A lone cysteine, at the end of a helix, sits in the middle of the site considered here on a DUF4258 domain-containing protein from Clostridia. The binder is a nanobody that meets this target with its three CDR loops and part of its framework.

Target sequence: MKLRFTAHAEKQLIERKLDKKLVGETVCNPERIIPQGQDVLIYQKVYKETGKEYLLRVAVKLSGDSHVVLTAYKTSKIKKYGGDKS

Starting nanobody: QVQLVETGGGLVQAGGSLRLSCAASGNVSSNMSFGWYRQAPGKQRELVAAINSKGNAFYADSVQGRFTISRDNAKNAVYLQMNSLTPEDTAVYFCNAFQLDTENASDVYLYWGQGTQVTVSS

Predicted structure:
């Protein structure tokens, strides 16, 4: 089955100019997974953009045997979320 | 298409150990990540451990220090070593994988095994 996106998440990717390819890469091969509540996982990975580092954070809901992207955003606050620890 | 098969489940006494294996076959790639999830009766399926393509591991708080996930890329296998088991670890354990589509890199495929029962008696 495919990783799915909510309609809200699809709109946010466009509005925030987030590359959906990088979202997929982050969920497929994260540097860290952080549980957030009972059924949400934050997948995250550091990316470089024009010589600067950013942390891409992807919130994914586990619903039965499916995973659904709820939202995604990038942040420069990498150490706050442990994104440079490998 | 990727297929995942779990083995190694069974009955074990509290305080004991068990090692689960997950064999991946089919169109397996080096950029895949794997995870172990579990589901007890009447509960939601929950993440137990995950391992990325570089071998970095992540654990649920409830199993940290007791469970170890590992992978053998040459064998396309993933393992979960479970130590200091308690009855609360009783569940069906599922192997899972994510794979990027090589032709449409925005697509991510999700695969599950059929699960293996782990029962921990007091």
């Amino acid at each position: 089955m495919k990783l799915r996106f909510t309609a809200h998440a699809e709109k946010q990717l466009i509005e925030r100019k987030l590359d959906k390819k990088l979202v997929g890469e982050t969920v497929c091969n994260p540097e860290r997974i952080i549980p957030q509540g009972q059924d949400v996982l934050i997948y995250q990975k550091v990316y470089k953009e024009t010589g600067k580092e950013y942390l891409l954070r992807v919130a994914v809901k586990l619903s039965g045997d499916s995973h659904v992207v709820l939202t995604a955003y990038k942040t420069s606050k990498i150490k706050k979320y442990g994104g440079d620890k490998s | 298409q990727v297929q995942l098969v779990e083995t190694g489940g069974g009955l074990v006494q509290a305080g004991g150990s068990l090692r689960l294996s997950c064999a991946a076959s089919g169109n397996v790639s080096s950029n895949m990540s794997f995870g172990w999830y579990r589901q007890a009766p009447g509960k939601q399926r929950e993440l137990v451990a995950a391992i990325n393509s570089k071998g970095n591991a992540f654990y649920a708080d409830s199993v940290q220090g007791r469970f170890t996930i590992s992978r053998d890329n040459a064998k396309n296998a993933v393992y979960l070593q479970m130590n200091s088991l308690t009855p609360e670890d009783t569940a069906v354990y599922f192997c899972n994988a994510f794979q990027l589509d090589t032709e449409n890199a925005s697509d991510v495929y999700l695969y599950w095994g059929q699960g293996t029962q782990v029962t921990v008696s007091s």

Nothing here has been assayed: the structures and all effects on binding are a model's predictions. Residues are numbered sequentially along each chain, not by an antibody scheme. Every swap is in the nanobody, and each mutant is compared with the parent sequence, meaning the best design so far.

## S53D in CDR2

Problem: Is the S53D mutant worth pursuing for binding?

Solution: No, it is predicted to bind far worse. Ser53 hydrogen-bonds to the target's Asn29 through both backbone and side chain, whereas the mutant cannot be placed reliably on the target. A charged carboxylate may be a poor substitute for a small hydroxyl that can donate a hydrogen bond.

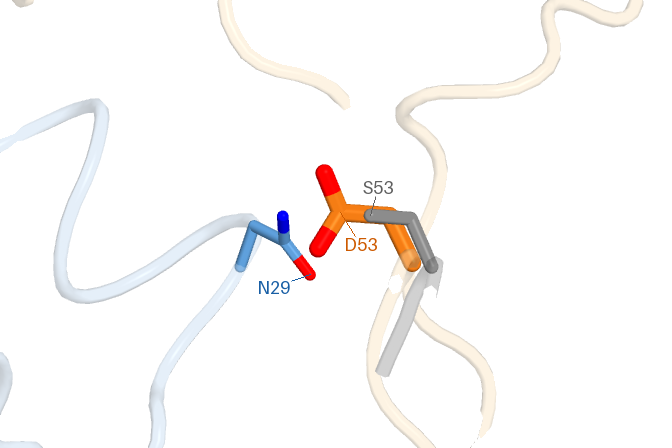
S53D is laid onto the parent's pose beside target Asn29, with the old side chain gray, the new one orange and the target blue. In every panel, a dashed line is a polar contact in that particular model; some don't hold up in repeat predictions, and the text doesn't count them.

## S33M with N56R

Problem: Would a mutant with S33M and N56R be a stronger or a weaker candidate for binding?

Solution: Stronger, the prediction suggests, and it becomes the parent sequence. In CDR1, Ser33 hydrogen-bonds to the backbone of target Cys28, while Met33 instead nestles against the target's Cys28, Pro30, Ile33 and Tyr43. In CDR2, Asn56 has no lasting contact, while Arg56 lies against target Glu31 and hydrogen-bonds to its backbone. Methionine plausibly suits that largely nonpolar patch and arginine adds reach, but the swaps arrive together, so neither can take the credit alone.

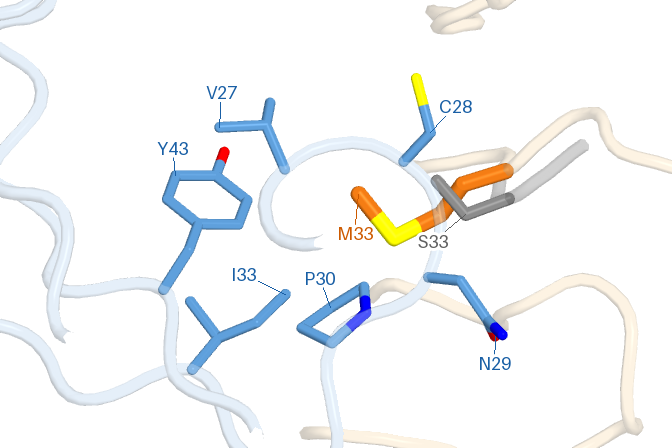
S33M is shown with target Val27, Cys28, Asn29, Pro30, Ile33 and Tyr43.

## D107V in CDR3

Problem: If we make D107V, do we lose affinity?

Solution: No, predicted affinity is about the same, and the parent sequence stays. Asp107 rests against the target's Lys2 and forms a salt bridge with it. Valine keeps the touch without the charge pairing, which suggests the bridge adds little, perhaps because water competes for both charges.

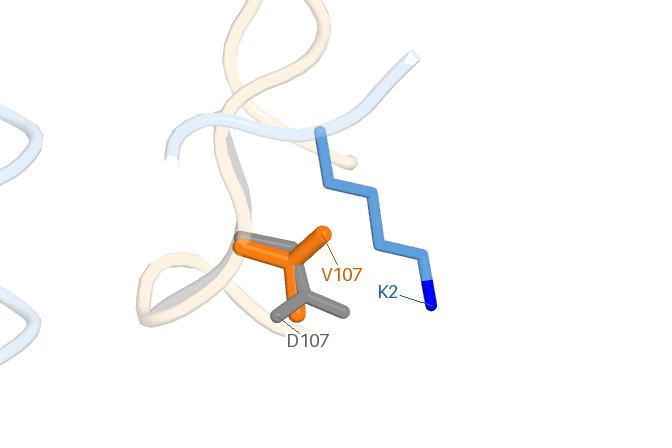
D107V is shown beside target Lys2.

## K54N with D107R

Problem: Is the mutant combining K54N and D107R worth pursuing?

Solution: Not for binding, which is essentially unchanged in the model, so neither swap is kept. Position 54 in CDR2 only grazes target Asn29, as either lysine or asparagine. Arg107 replaces the salt bridge with a positive charge near the target's positive Lys2. Two long, flexible side chains may have enough freedom to ease that repulsion.

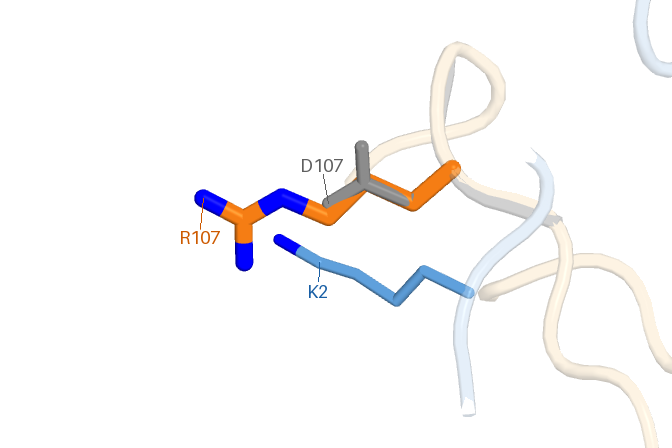
D107R is shown beside target Lys2.

## N52R in CDR2

Problem: Would N52R make a stronger or a weaker candidate?

Solution: Weaker, by prediction. Asn52 hydrogen-bonds to the target's Asn29 and to the backbone of its Pro30. Arginine keeps the backbone bond but merely leans on Asn29, and the nanobody's Arg56 loses its hold on target Glu31. The larger side chain seems to disturb a polar network that asparagine fits.

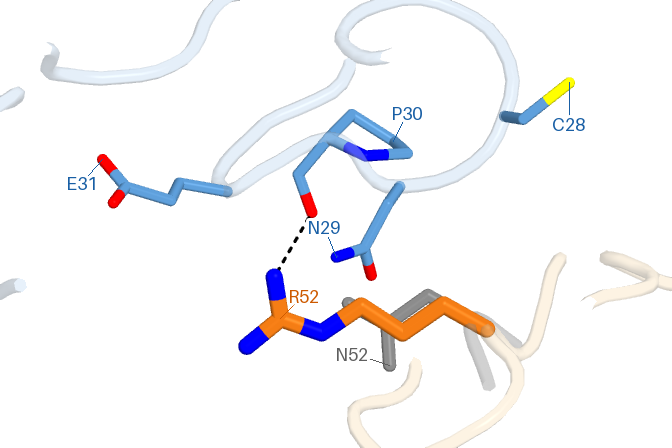
N52R is shown with target Cys28, Asn29, Pro30 and Glu31.

## V108P in CDR3

Problem: If we make V108P, do we lose affinity?

Solution: Yes, computed affinity falls. Val108 makes a backbone-to-backbone hydrogen bond with target Leu3 and fits against the target's Leu3, Gly24 and Cys28. Proline retains all of these, so its own contacts do not explain the drop. Its rigid ring may strain the loop or fill the space less well.

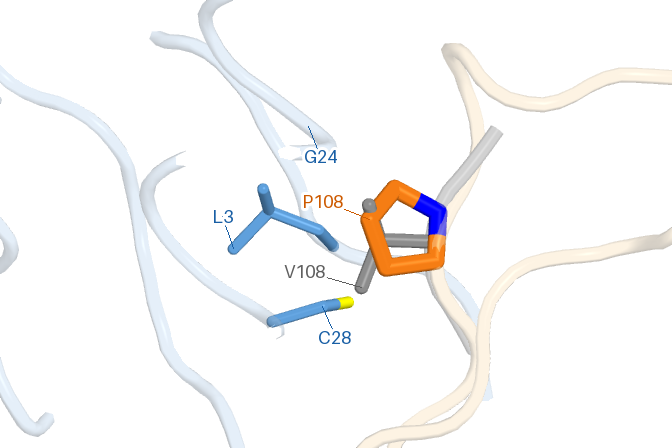
V108P is shown with target Leu3, Gly24 and Cys28.

## L100D in CDR3

Problem: Is L100D worth pursuing for binding?

Solution: No, predicted binding is far worse. Leu100 covers Gly24 and Cys28 on the target's helix, and with aspartate the model finds no dependable arrangement of the complex. Glycine leaves an open patch of helix that a leucine can fill, whereas burying a carboxylate there is probably costly.

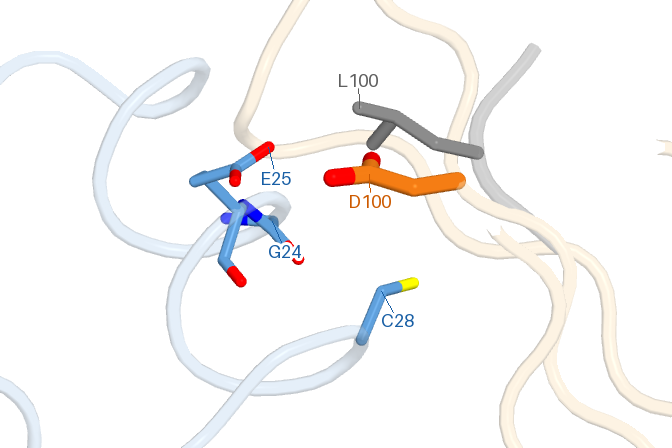
L100D is laid onto the parent's pose near target Gly24, Glu25 and Cys28.

## V108S in CDR3

Problem: Would V108S be a stronger or a weaker candidate for binding the target?

Solution: Much weaker, the model indicates. Serine preserves the backbone bond and the contact with target Leu3, but loses valine's contacts with the target's Gly24 and Cys28. Read alongside the milder drop with proline, this suggests that the position needs nonpolar bulk, and that shape or backbone freedom matters too.

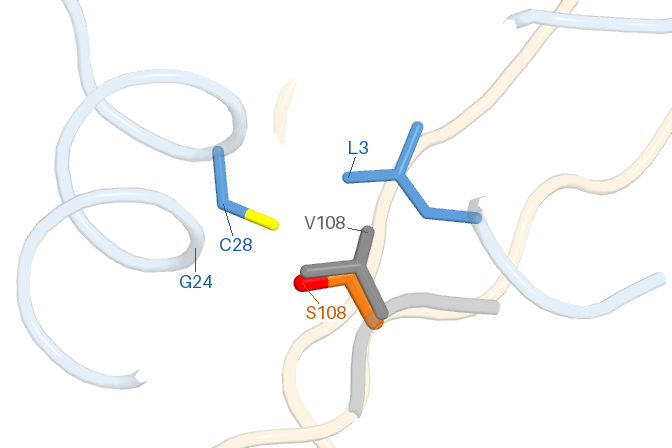
V108S is shown with target Leu3, Gly24 and Cys28.

## A105S in CDR3

Problem: Does making A105S cost affinity?

Solution: No, affinity is expected to hold, and the parent sequence stays. Alanine and serine both sit against the target's Lys21. The added hydroxyl finds no new target partner and appears to be simply tolerated.

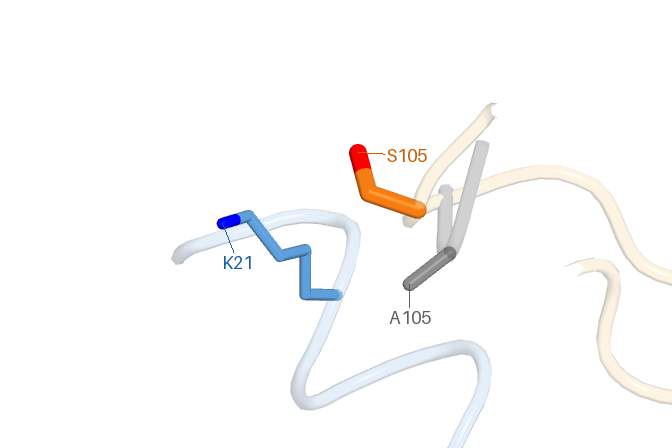
A105S is shown beside target Lys21.

## L110I in CDR3

Problem: Is the L110I mutant worth pursuing for binding?

Solution: Yes, it is predicted to bind better, and L110I joins S33M and N56R in the parent sequence. Both leucine and isoleucine form a backbone-to-backbone hydrogen bond with target Met1 and press against the target's Leu3 and His67. Elsewhere, the nanobody's Lys54 comes near target Lys45, an unlikely benefit, so the contacts do not account for the gain. Isoleucine branches closer to the backbone, which may steady an extended conformation along the target's N-terminus.

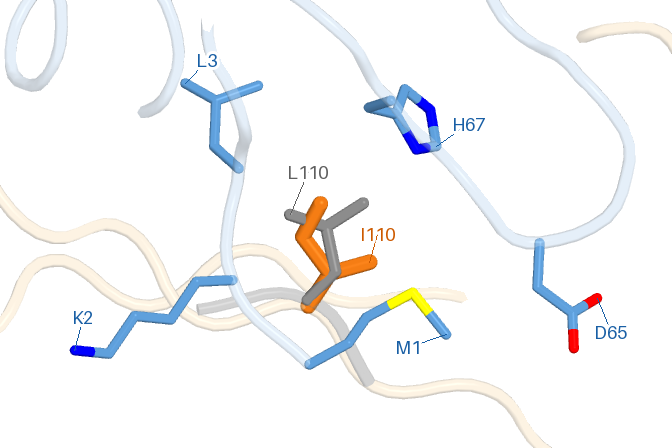
L110I is shown with target Met1, Lys2, Leu3, Asp65 and His67.

## R56N with Y109K

Problem: Would R56N together with Y109K give a stronger or a weaker candidate?

Solution: Neither; it is modelled as about equivalent, and the swaps are not kept. Returning to Asn56 gives up the contact with target Glu31. In CDR3, Tyr109 lies along target Lys2, whereas Lys109 only brushes the target's Met1 and Lys2. Both contacts look dispensable. That hints that Met33 matters more than Arg56 in the earlier gain, though this double mutant is not a clean test.

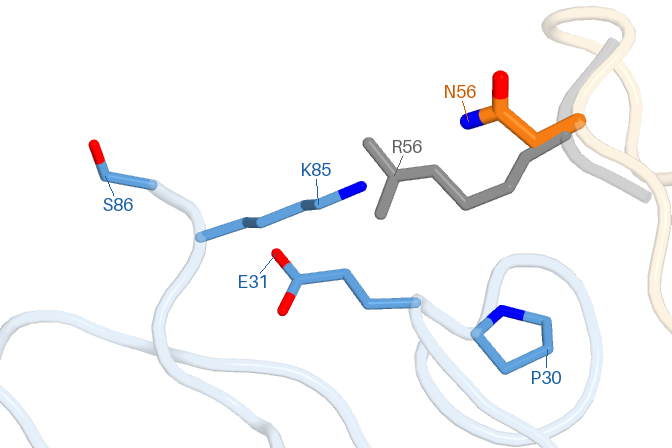
R56N is shown with target Pro30, Glu31, Lys85 and Ser86.

## N96D with F98G

Problem: If we make N96D and F98G, do we lose affinity?

Solution: Yes, predicted affinity falls sharply. Of these two CDR3 positions, 96 hardly reaches target His67 before or after. Phe98 fits against the target's Val27, Tyr43 and His67, while glycine only skims its Cys28. The nanobody's Met33 also loses target Tyr43, and its Ile110 loses target Leu3. A cavity left by the ring is the likely cause, but the new charge at 96 may contribute.

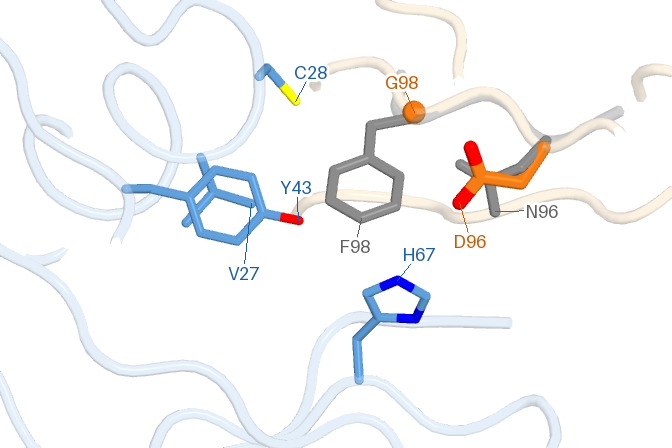
F98G and N96D are shown with target Val27, Cys28, Tyr43 and His67.

## F58R with Y109P

Problem: Is a mutant with F58R and Y109P worth pursuing?

Solution: No, it is computed to bind far worse. In the parent sequence, Phe58 of CDR2 spans the target's Pro30, Glu31, Arg32 and Ile33, and Tyr109 touches target Lys2. The mutant yields no trustworthy complex. Arginine may put an unwelcome charge near target Arg32 in place of a broad ring, and proline may distort CDR3 between two residues that bond to the target's backbone. Either or both could be responsible.

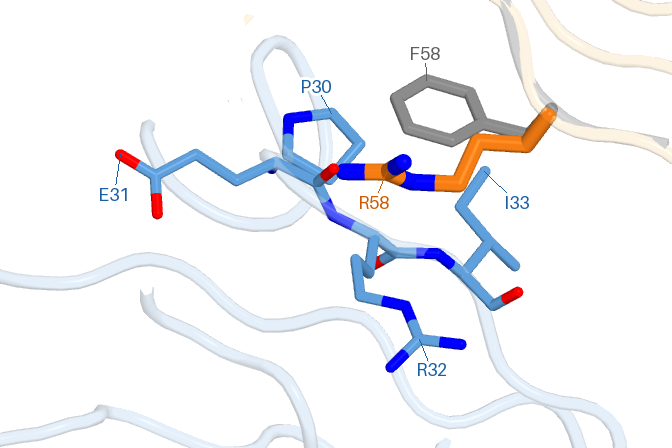
F58R is laid onto the parent's pose near target Pro30, Glu31, Arg32 and Ile33.

## D107V alongside Ile110

Problem: Would D107V be stronger or weaker now that the parent sequence carries Ile110?

Solution: Neither; predicted binding again seems equivalent, and Asp107 stays. Valine still touches the target's Lys2 without the salt bridge, so the nearby swap does not appear to make that bridge more important.

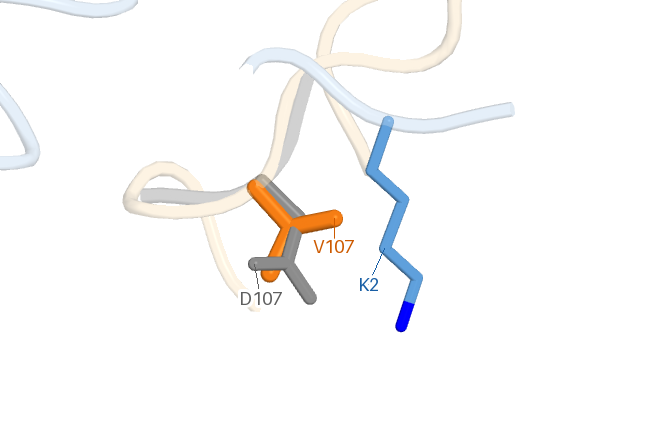
D107V is shown next to target Lys2.

## A105P in CDR3

Problem: If we make A105P, do we lose affinity?

Solution: No, modelled affinity is about level, and the parent sequence stands. Proline meets the target's Lys21 just as alanine does. Unlike position 108, this part of the loop seems to accept a constrained backbone.

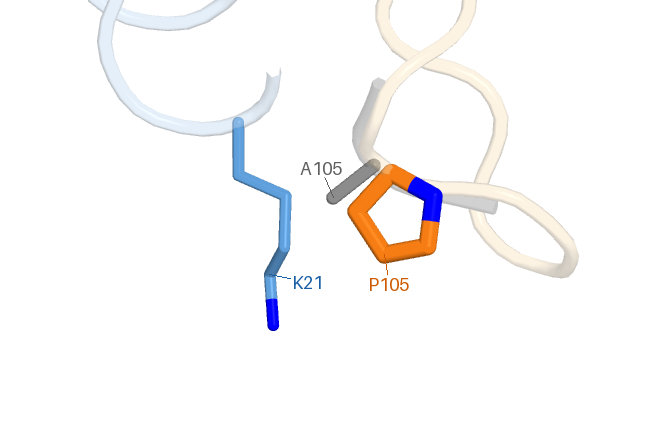
A105P is shown beside target Lys21.

## D107A in CDR3

Problem: Is the D107A mutant worth pursuing?

Solution: Not for binding, which is predicted to be much the same, so the swap is not kept. Alanine loses both the salt bridge and the steady contact with target Lys2. A second bridge, from framework Arg45 to target Asp65, also disappears, as does the close approach of nanobody Lys54 to target Lys45. Together with valine and arginine, alanine suggests that the side chain at 107 contributes little.

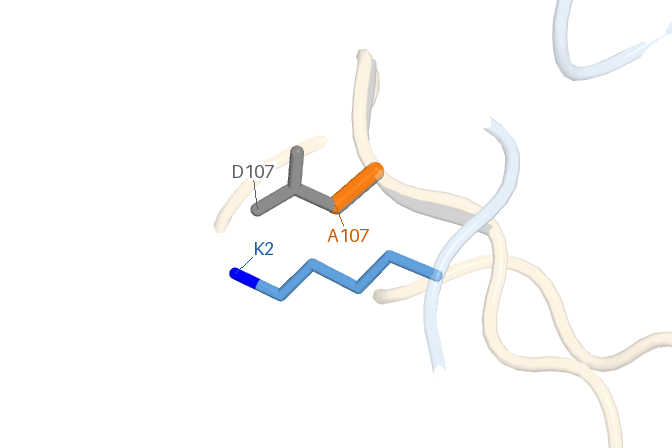
D107A is shown beside target Lys2.

## What the target wants

The best design overall carries S33M, N56R and L110I. It is predicted to bind better than the starting nanobody, and its interface is modelled with confidence.

Final nanobody: QVQLVETGGGLVQAGGSLRLSCAASGNVSSNMMFGWYRQAPGKQRELVAAINSKGRAFYADSVQGRFTISRDNAKNAVYLQMNSLTPEDTAVYFCNAFQLDTENASDVYIYWGQGTQVTVSS

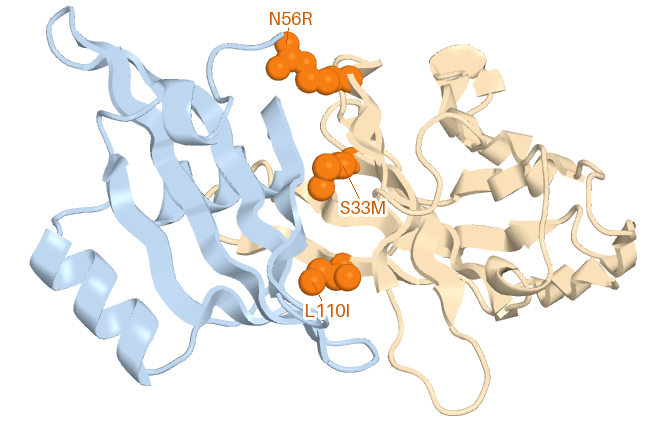
The whole final complex is shown with the target pale blue, the nanobody pale orange and the side chains from S33M, N56R and L110I as orange spheres.

The predictions favor nonpolar cover around the target's Cys28. CDR3 supplies much of it: Leu100 and Val108 lie over target Gly24 and Cys28, and the ring of Phe98 meets target Val27, Tyr43 and His67. The nanobody's Val108 and Ile110 also bond through their backbones to the target's N-terminus, with isoleucine preferred to leucine at 110. Its Met33 and Phe58 extend the cover over target Pro30, although the evidence for positions 33, 58 and 98 comes from double mutants.

In CDR2, the predictions favor small, neutral hydrogen-bonding side chains, Asn52 and Ser53, facing target Asn29. Nanobody positions 105 and 107 accept every swap tried, and pairing a charge with target Lys2 brings no evident gain. The changes to avoid, by these predictions, are charge or bulk at 52 and 53, aspartate at 100, serine or proline at 108, and probably the loss of either aromatic ring at 58 and 98.